# A minibinder against DinB, edit by edit

The target is the damage-inducible protein DinB from Bacillales, possibly a single domain of it: MRDLFTYNWQVRDEWFNWCAEQPLEELTRQRDGGVGSILQTLLHIIDVEVSWIRAVMGKPDVPINSSEYYTLKEIRTLSQQLRPEIISYFDDDFFMEEKKKVYASWLDESFDKKDVIAHAIVHEVHHIGQLSVWARQLNQLPVSANYIGRNL

The starting design is a 79-residue minibinder: SILEELRRTFDEKLAELLAQAADGELTEGHRRVLREVAAEARRLFAEALADYRAGRIAEGIKGMKYAISYVEHYLLRTQ

Predicted structure:
Amino acid sequence: MRDLFTYNWQVRDEWFNWCAEQPLEELTRQRDGGVGSILQTLLHIIDVEVSWIRAVMGKPDVPINSSEYYTLKEIRTLSQQLRPEIISYFDDDFFMEEKKKVYASWLDESFDKKDVIAHAIVHEVHHIGQLSVWARQLNQLPVSANYIGRNL
Amino acid sequence: SILEELRRTFDEKLAELLAQAADGELTEGHRRVLREVAAEARRLFAEALADYRAGRIAEGIKGMKYAISYVEHYLLRTQ
Repeated sequence: MRDLFTYNWQVRDEWFNWCAEQPLEELTRQRDGGVGSILQTLLHIIDVEVSWIRAVMGKPDVPINSSEYYTLKEIRTLSQQLRPEIISYFDDDFFMEEKKKVYASWLDESFDKKDVIAHAIVHEVHHIGQLSVWARQLNQLPVSANYIGRNL
Repeated sequence: SILEELRRTFDEKLAELLAQAADGELTEGHRRVLREVAAEARRLFAEALADYRAGRIAEGIKGMKYAISYVEHYLLRTQ
């Protein structure tokens, strides 16, 4: 499962590079089929990942307020700042005890740890697929979604 | 006007949140969290509106945008 987070982060960083070549207007344009704009979708991905991983660790939920994040630089910086925290939680025990209950305060509900970790992984993959659709609508090549052939 | 647009947007987003809070498919705990979010969002928007009407225009606009984003955050958490 650690390699799946590495895959997601490589793809996310390639999408940040892709975004750096686009006009700000296209990154902020409201689009159908996702959670608003390209930037809003990337911010949402980051927020959902860290919220669930913190819940696994029993850390407080710290909502990310989108009114504070308007630019690619701000969102990319946020991703870079949060990733070391997430990596610091990845010890041998993090991926063990799959039936342990994880409490999500924003739902007032508990879930199996295995399902929470899987959710954080697949949720990003789902939303990255939306970015691929939007890239093609812009007549751009999307970032490759291939897991096969990556150096993980 | 900017005030009219922010108020309309807030009302629309709040209504969407409250519709989720009434959804029988959600757990009661989840619905309670959404109701608490709605109450806090109303407080934040009212405080920002009071700032705007007192002549603190920039603070009022910023606070109204913050209240809208606060609601949107919880609308999106299940997306």

The site on the target includes the acidic D47 and D61, a stretch from P63 to E68, an edge formed by W106, L107 and D108, and V35 with the histidines H44, H123 and H127. The binder meets it with helix 2, helix 3 and its C-terminal residue. Below, target residues are labelled as such, and all others are the binder's.

Nothing here is measured, as every structure and every effect on binding is a model's prediction. Each candidate is made from the best design so far, called the working design, and compared with it.

## The end of helix 3

The first candidate is R77->T + Q79->H. R77 forms salt bridges with target D47 and D61 and rests against target W106, while the backbone of Q79 hydrogen-bonds to target H127. The variant is predicted to associate far less readily, and the start remains the working design. T77 touches target V48 and W106, but H79 finds no lasting partner. H73 picks up hydrogen bonds to the target's aspartates, which probably cannot replace the lost charge pairing.

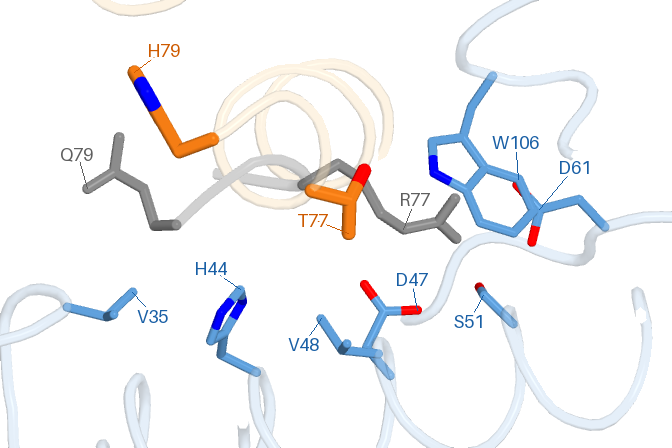
R77->T + Q79->H near target D47, D61 and W106, with old side chains gray, new ones orange and target residues blue. The close-ups each come from a single predicted structure, whose polar contacts are dashed; a bond that most other predictions lack is treated as absent in the text.

Next is G29->L + K65->M + L76->M. G29 grazes target L107 and D108, K65 grazes target S67, and L76 lies against target V35. Predicted binding is far weaker, and the edits are dropped. The model cannot place this binder reliably, so there are no contacts to interpret. Leucine may crowd the space that glycine leaves open, but any of the edits could be responsible.

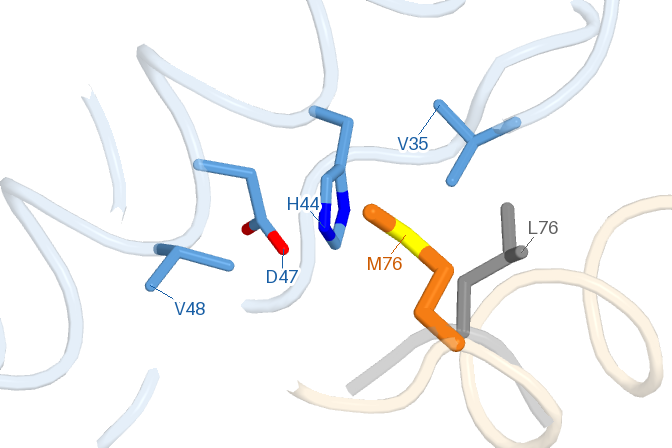
L76->M near target V35, H44, D47 and V48, overlaid on the working design's pose.

V33->A + H73->N + R77->T alters the valine against target W106, the histidine that touches target P63 and hydrogen-bonds to the backbone of target I64, and the salt-bridging arginine. Computed binding is greatly reduced, so the candidate is set aside. Again no dependable pose emerges. Shrinking all these side chains at once plausibly removes too much packing along with the charge.

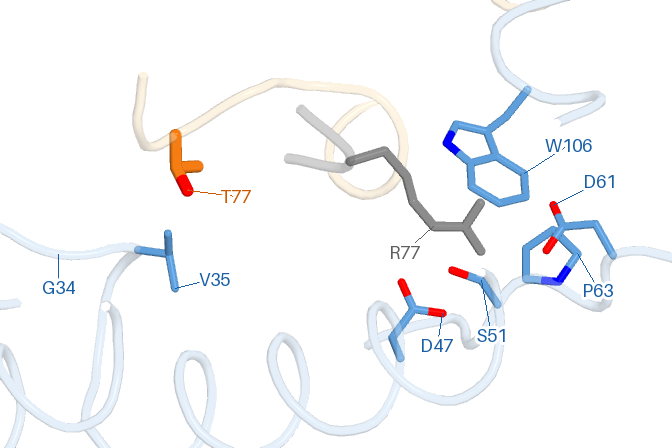
R77->T near target D47, D61 and W106, overlaid on the working design's pose.

## Helix 2 and the target's W106 edge

In H30->W + T78->L, the original H30 lies against target L107 and shares a backbone-to-backbone hydrogen bond with it, while T78 only brushes that leucine. This variant is expected to associate much less readily and is not kept. Its placement is uncertain. Extra bulk beside target L107 is a possible cause, though no contacts can confirm it.

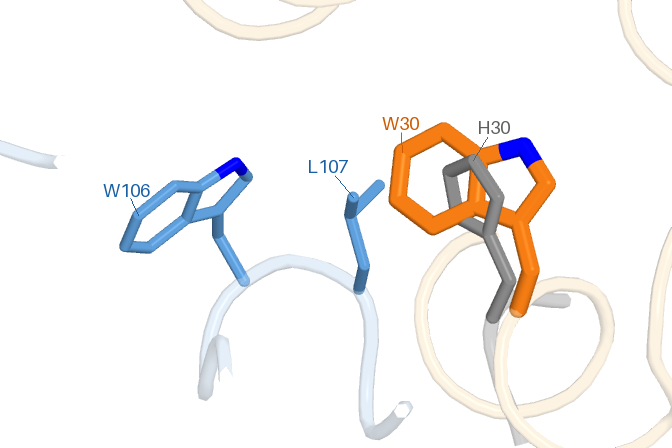
H30->W beside target W106 and L107.

V33->W + Y66->N replaces residues that sit against target W106 and N65, respectively. The model has it binding far more weakly, and the working design stands. W33 still meets target W106, and N66 hydrogen-bonds to target N65 and S67. However, Y74 leaves target W106, R32 loses its salt bridge to target D108, and H30 trades its backbone bond to target L107 for a bond to target W106. The large indole may be rearranging this edge.

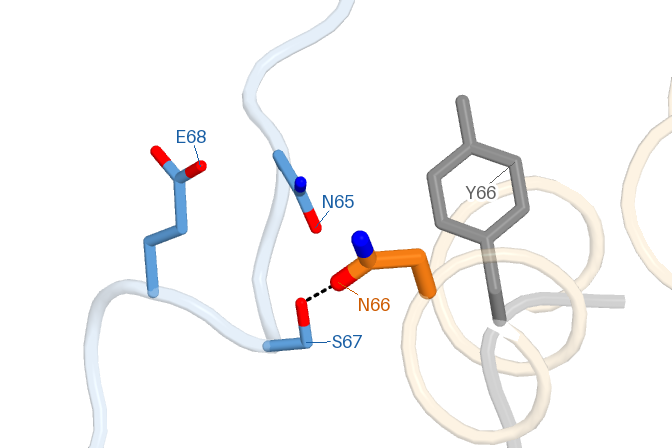
Y66->N beside target N65, S67 and E68.

V33->I + Q79->R enlarges the valine at target W106 and changes the residue whose backbone bonds to target H127. Predicted binding is reduced, and neither edit is retained. I33 reaches target L107 and D108 as well as W106, but R79 only skims the target's histidines. Losing the terminal hydrogen bond may outweigh the added packing.

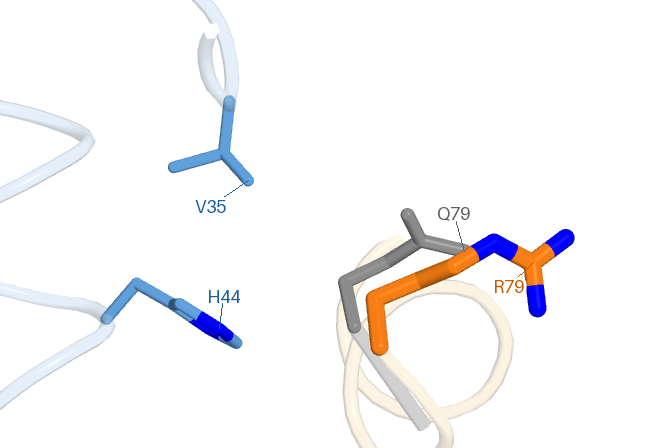
Q79->R near target V35 and H44.

H30->R + Y66->R + Q79->E changes the partners of target L107, N65 and H127. The variant is modelled as associating less readily and is discarded. R30 stays against target L107 but now bonds to the backbone of target W106. E79 touches target V35, which L76 releases, and its backbone bonds to target H44, H123 and H127. R66 scarcely reaches target N65, so the loss of the tyrosine ring is one plausible cost.

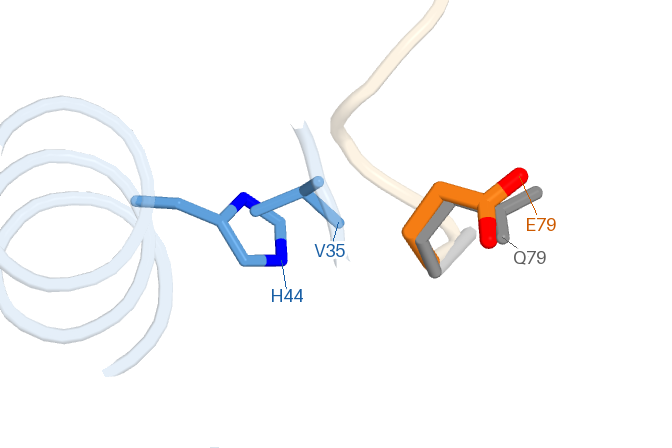
Q79->E near target V35 and H44.

## Between the target's aspartates and W106

H30->Y + R32->M + R77->K edits the contact with target L107, the salt bridge to target D108, and the arginine spanning target D47 and D61. This binder is predicted to bind about as strongly as the working design, which stays in place. Y30 lies on target W106 and L107, and M32 has no stable partner. K77 keeps the bridge to target D61 and the contact with target W106, and it hydrogen-bonds to target S51. A long, positive side chain seems to preserve most of what position 77 provides.

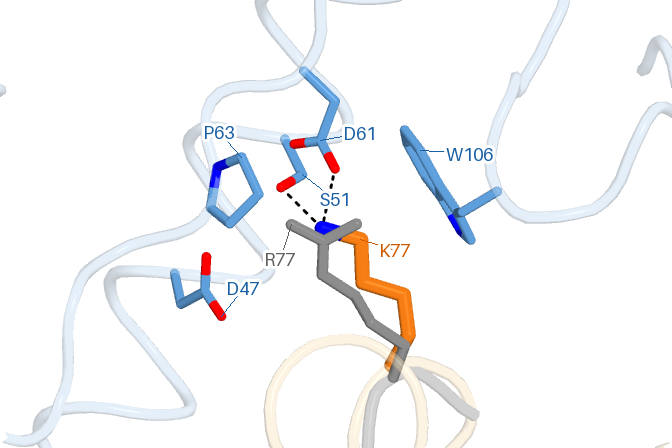
R77->K among target D47, S51, D61, P63 and W106.

In K65->V + Y74->E + Q79->N, the old residues respectively graze target S67, press against target W106 and bond to target H127. Computed binding is essentially unchanged, and the edits are not adopted. V65 remains peripheral, E74 hardly meets target W106, and the backbone of N79 bonds to target H44, H123 and H127. R77 gives up target D47, which H73 takes over, and H30 loses its backbone bond. Gains and losses may be cancelling.

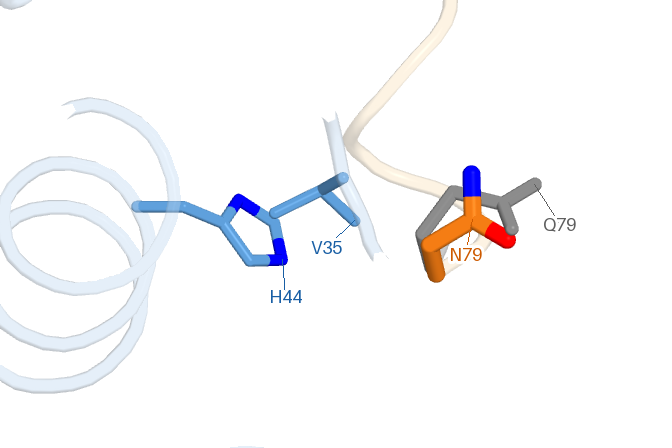
Q79->N near target V35 and H44.

Y74->L + R77->L replaces neighbours of target W106, including the arginine paired with the target's aspartates. The variant is predicted to associate far less readily and goes no further. Each leucine touches target W106, and L77 also reaches target V48, but the salt bridges are gone. As with threonine, packing at 77 appears a poor substitute for charge, although position 74 may share the blame.

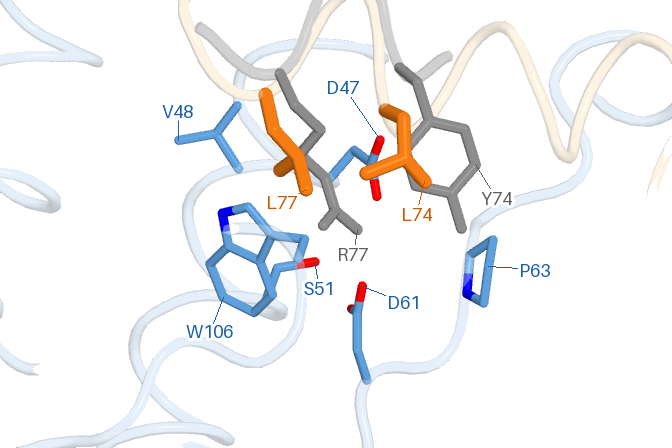
Y74->L + R77->L near target D47, V48, D61 and W106.

## Helix 3 along target P63 to E68

Q20->M + K65->A combines a helix 1 position that has no steady target contact with the lysine grazing target S67. The model expects stronger binding, and this becomes the working design. M20 stays out of the interface and A65 remains marginal. Elsewhere, Y66 gains target E68, R77 packs against target D47, and the backbone of Q79 adds target H123, while L76 leaves target V35. The benefit looks indirect, perhaps because a small, helix-favoring alanine lets helix 3 settle, but the edits cannot be separated.

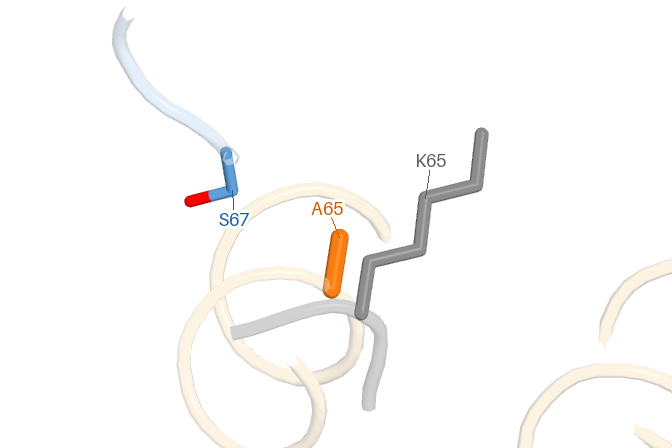
K65->A beside target S67.

R32->Q + Y66->I changes the salt-bridge partner of target D108 and the tyrosine that now covers target N65 and E68, with a backbone hydrogen bond to the former. Predicted binding is reduced, so the working design is unchanged. Q32 makes no lasting contact, I66 only brushes target N65 and S67, and H30 loses its backbone bond. A short, branched side chain probably cannot cover this surface as a ring does, though the lost bridge could also matter.

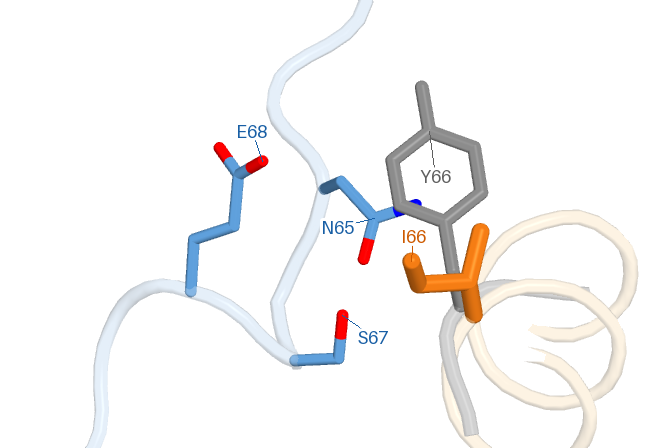
Y66->I beside target N65, S67 and E68.

A41->G + H73->V pairs a helix 2 residue that lacks steady target contacts with the histidine at target P63 and I64. The variant is expected to associate more readily, and both edits carry forward. G41 makes no steady contact either. V73 gives up the hydrogen bond to target I64 but stays against target P63, which R77 now touches too. A compact nonpolar group may suit the proline ring better, although an effect of G41 is not excluded.

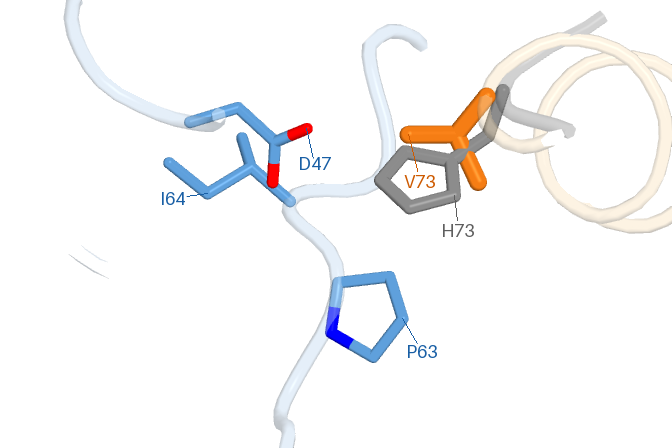
H73->V near target D47, P63 and I64.

Y66->W + S69->Y + R77->N alters the tyrosine on target N65, a serine hydrogen-bonded to target S66 and the backbone of target S67, and the salt-bridging arginine. Modelled binding is far weaker, and the candidate is dropped. No trustworthy pose is found. Larger rings may crowd this close approach, and asparagine cannot supply the charge at 77.

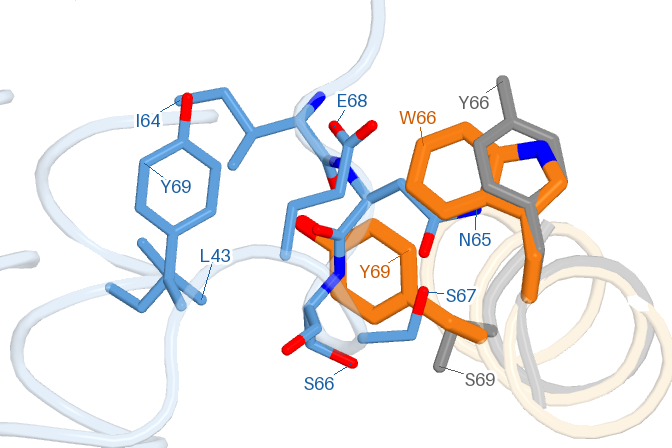
Y66->W + S69->Y along target I64 to E68, overlaid on the working design's pose.

G24->P + Y66->R changes a loop glycine with no steady target contact and, again, the tyrosine on target N65. Computed binding is reduced, and the edits are left behind. P24 stays clear of the target, while R66 keeps the backbone hydrogen bond to target N65 but loses the packing. This again suggests that the ring matters, though proline could also strain the loop.

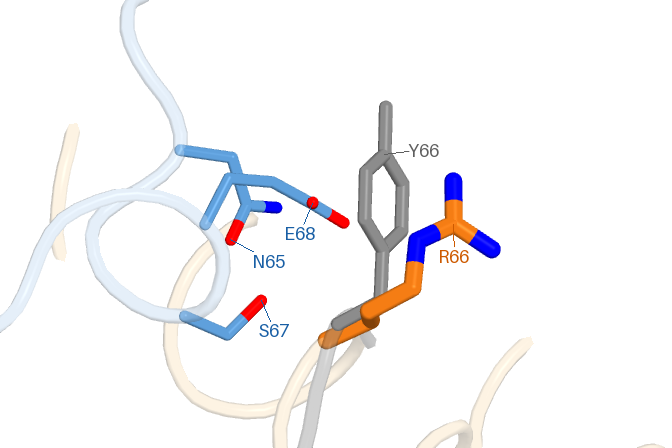
Y66->R beside target N65, S67 and E68.

## The flanks of the interface

H30->M + R32->K + Y74->W edits the partners of target L107 and D108, along with the tyrosine now lying on target P63 and W106. The variant is predicted to associate much less readily and is not kept. M30 touches target L107 without the backbone bond, and K32 forms no salt bridge. W74 hydrogen-bonds to the backbone of target W106 instead of packing. Several contacts weaken together, which may explain the size of the drop.

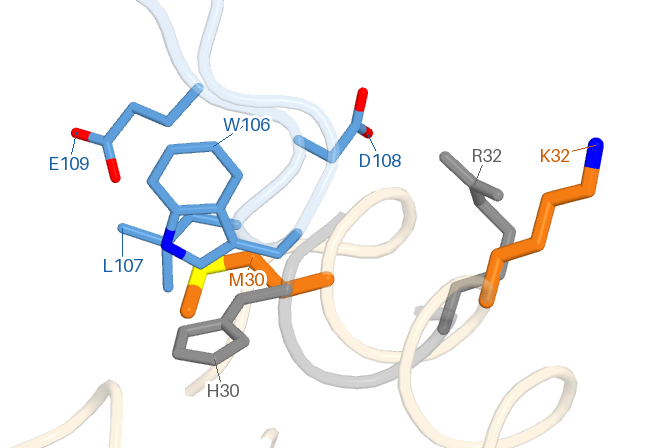
H30->M + R32->K along target W106, L107, D108 and E109.

L17->I + R32->Q + S69->G changes a helix 1 residue outside the interface, the arginine bridging to target D108, and the serine nestled against target N65, S66 and S67. This binder is predicted to bind more strongly and becomes the working design. I17 and Q32 have no steady target contacts, and G69 only grazes target N65 and S66, but E72 gains a hydrogen bond to target S66. Removing the serine side chain may let helix 3 seat differently. R32->Q also accompanied Y66->I, so that earlier decline more likely came from position 66.

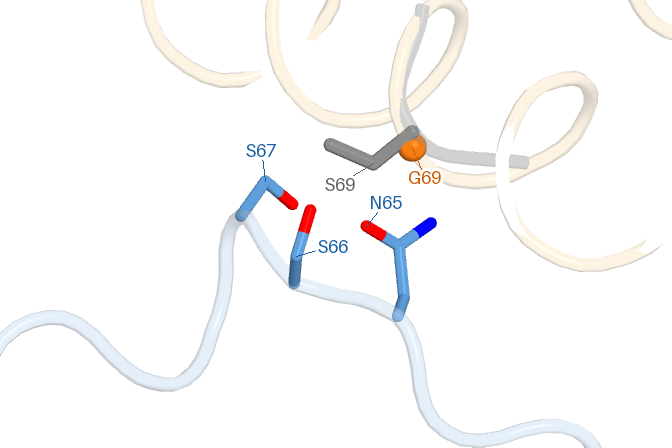
S69->G beside target N65, S66 and S67.

## The assembled interface

The best design overall carries L17->I + Q20->M + R32->Q + A41->G + K65->A + S69->G + H73->V: SILEELRRTFDEKLAEILAMAADGELTEGHRQVLREVAAEGRRLFAEALADYRAGRIAEGIKGMAYAIGYVEVYLLRTQ

Its predicted binding is far better than that of the start, and its interface is modelled with confidence.

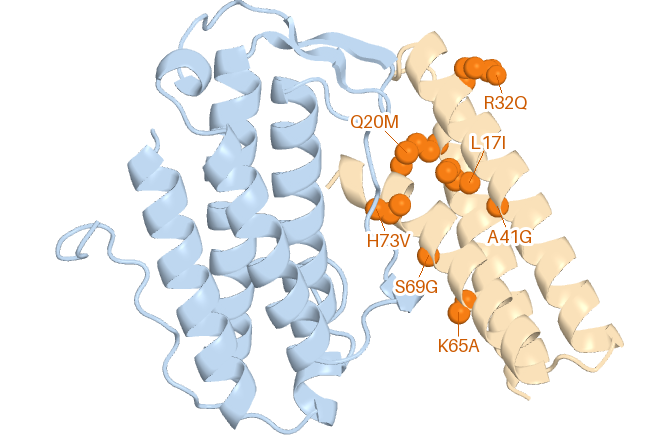
The final complex, with the target pale blue, the binder pale orange and side chains that differ from the start as orange spheres.

## What DinB wants from a binder

The predictions favor a long, positive side chain at binder position 77, reaching target D47 and D61 while lying against target P63 and W106. Arginine does this, lysine appears tolerable, and every candidate with a neutral residue there fares far worse. They also favor tyrosine at 66, against target N65 and E68, since every candidate replacing it loses ground.

Around these, the favored design places V33 and Y74 on target W106, H30 on target L107, V73 on target P63 and L76 on target V35. E72 hydrogen-bonds to target S66, and the backbone of residue 79 bonds to target H123 and H127. Small residues at 65 and 69 accompany predicted gains, while the salt bridge from 32 to target D108 appears dispensable.

The predictions argue against trading the charge at 77 for nonpolar packing, and against crowding the interface with tryptophan at 30, 33, 66 or 74. Because every candidate combines edits, each of these preferences is an inference rather than an isolated effect.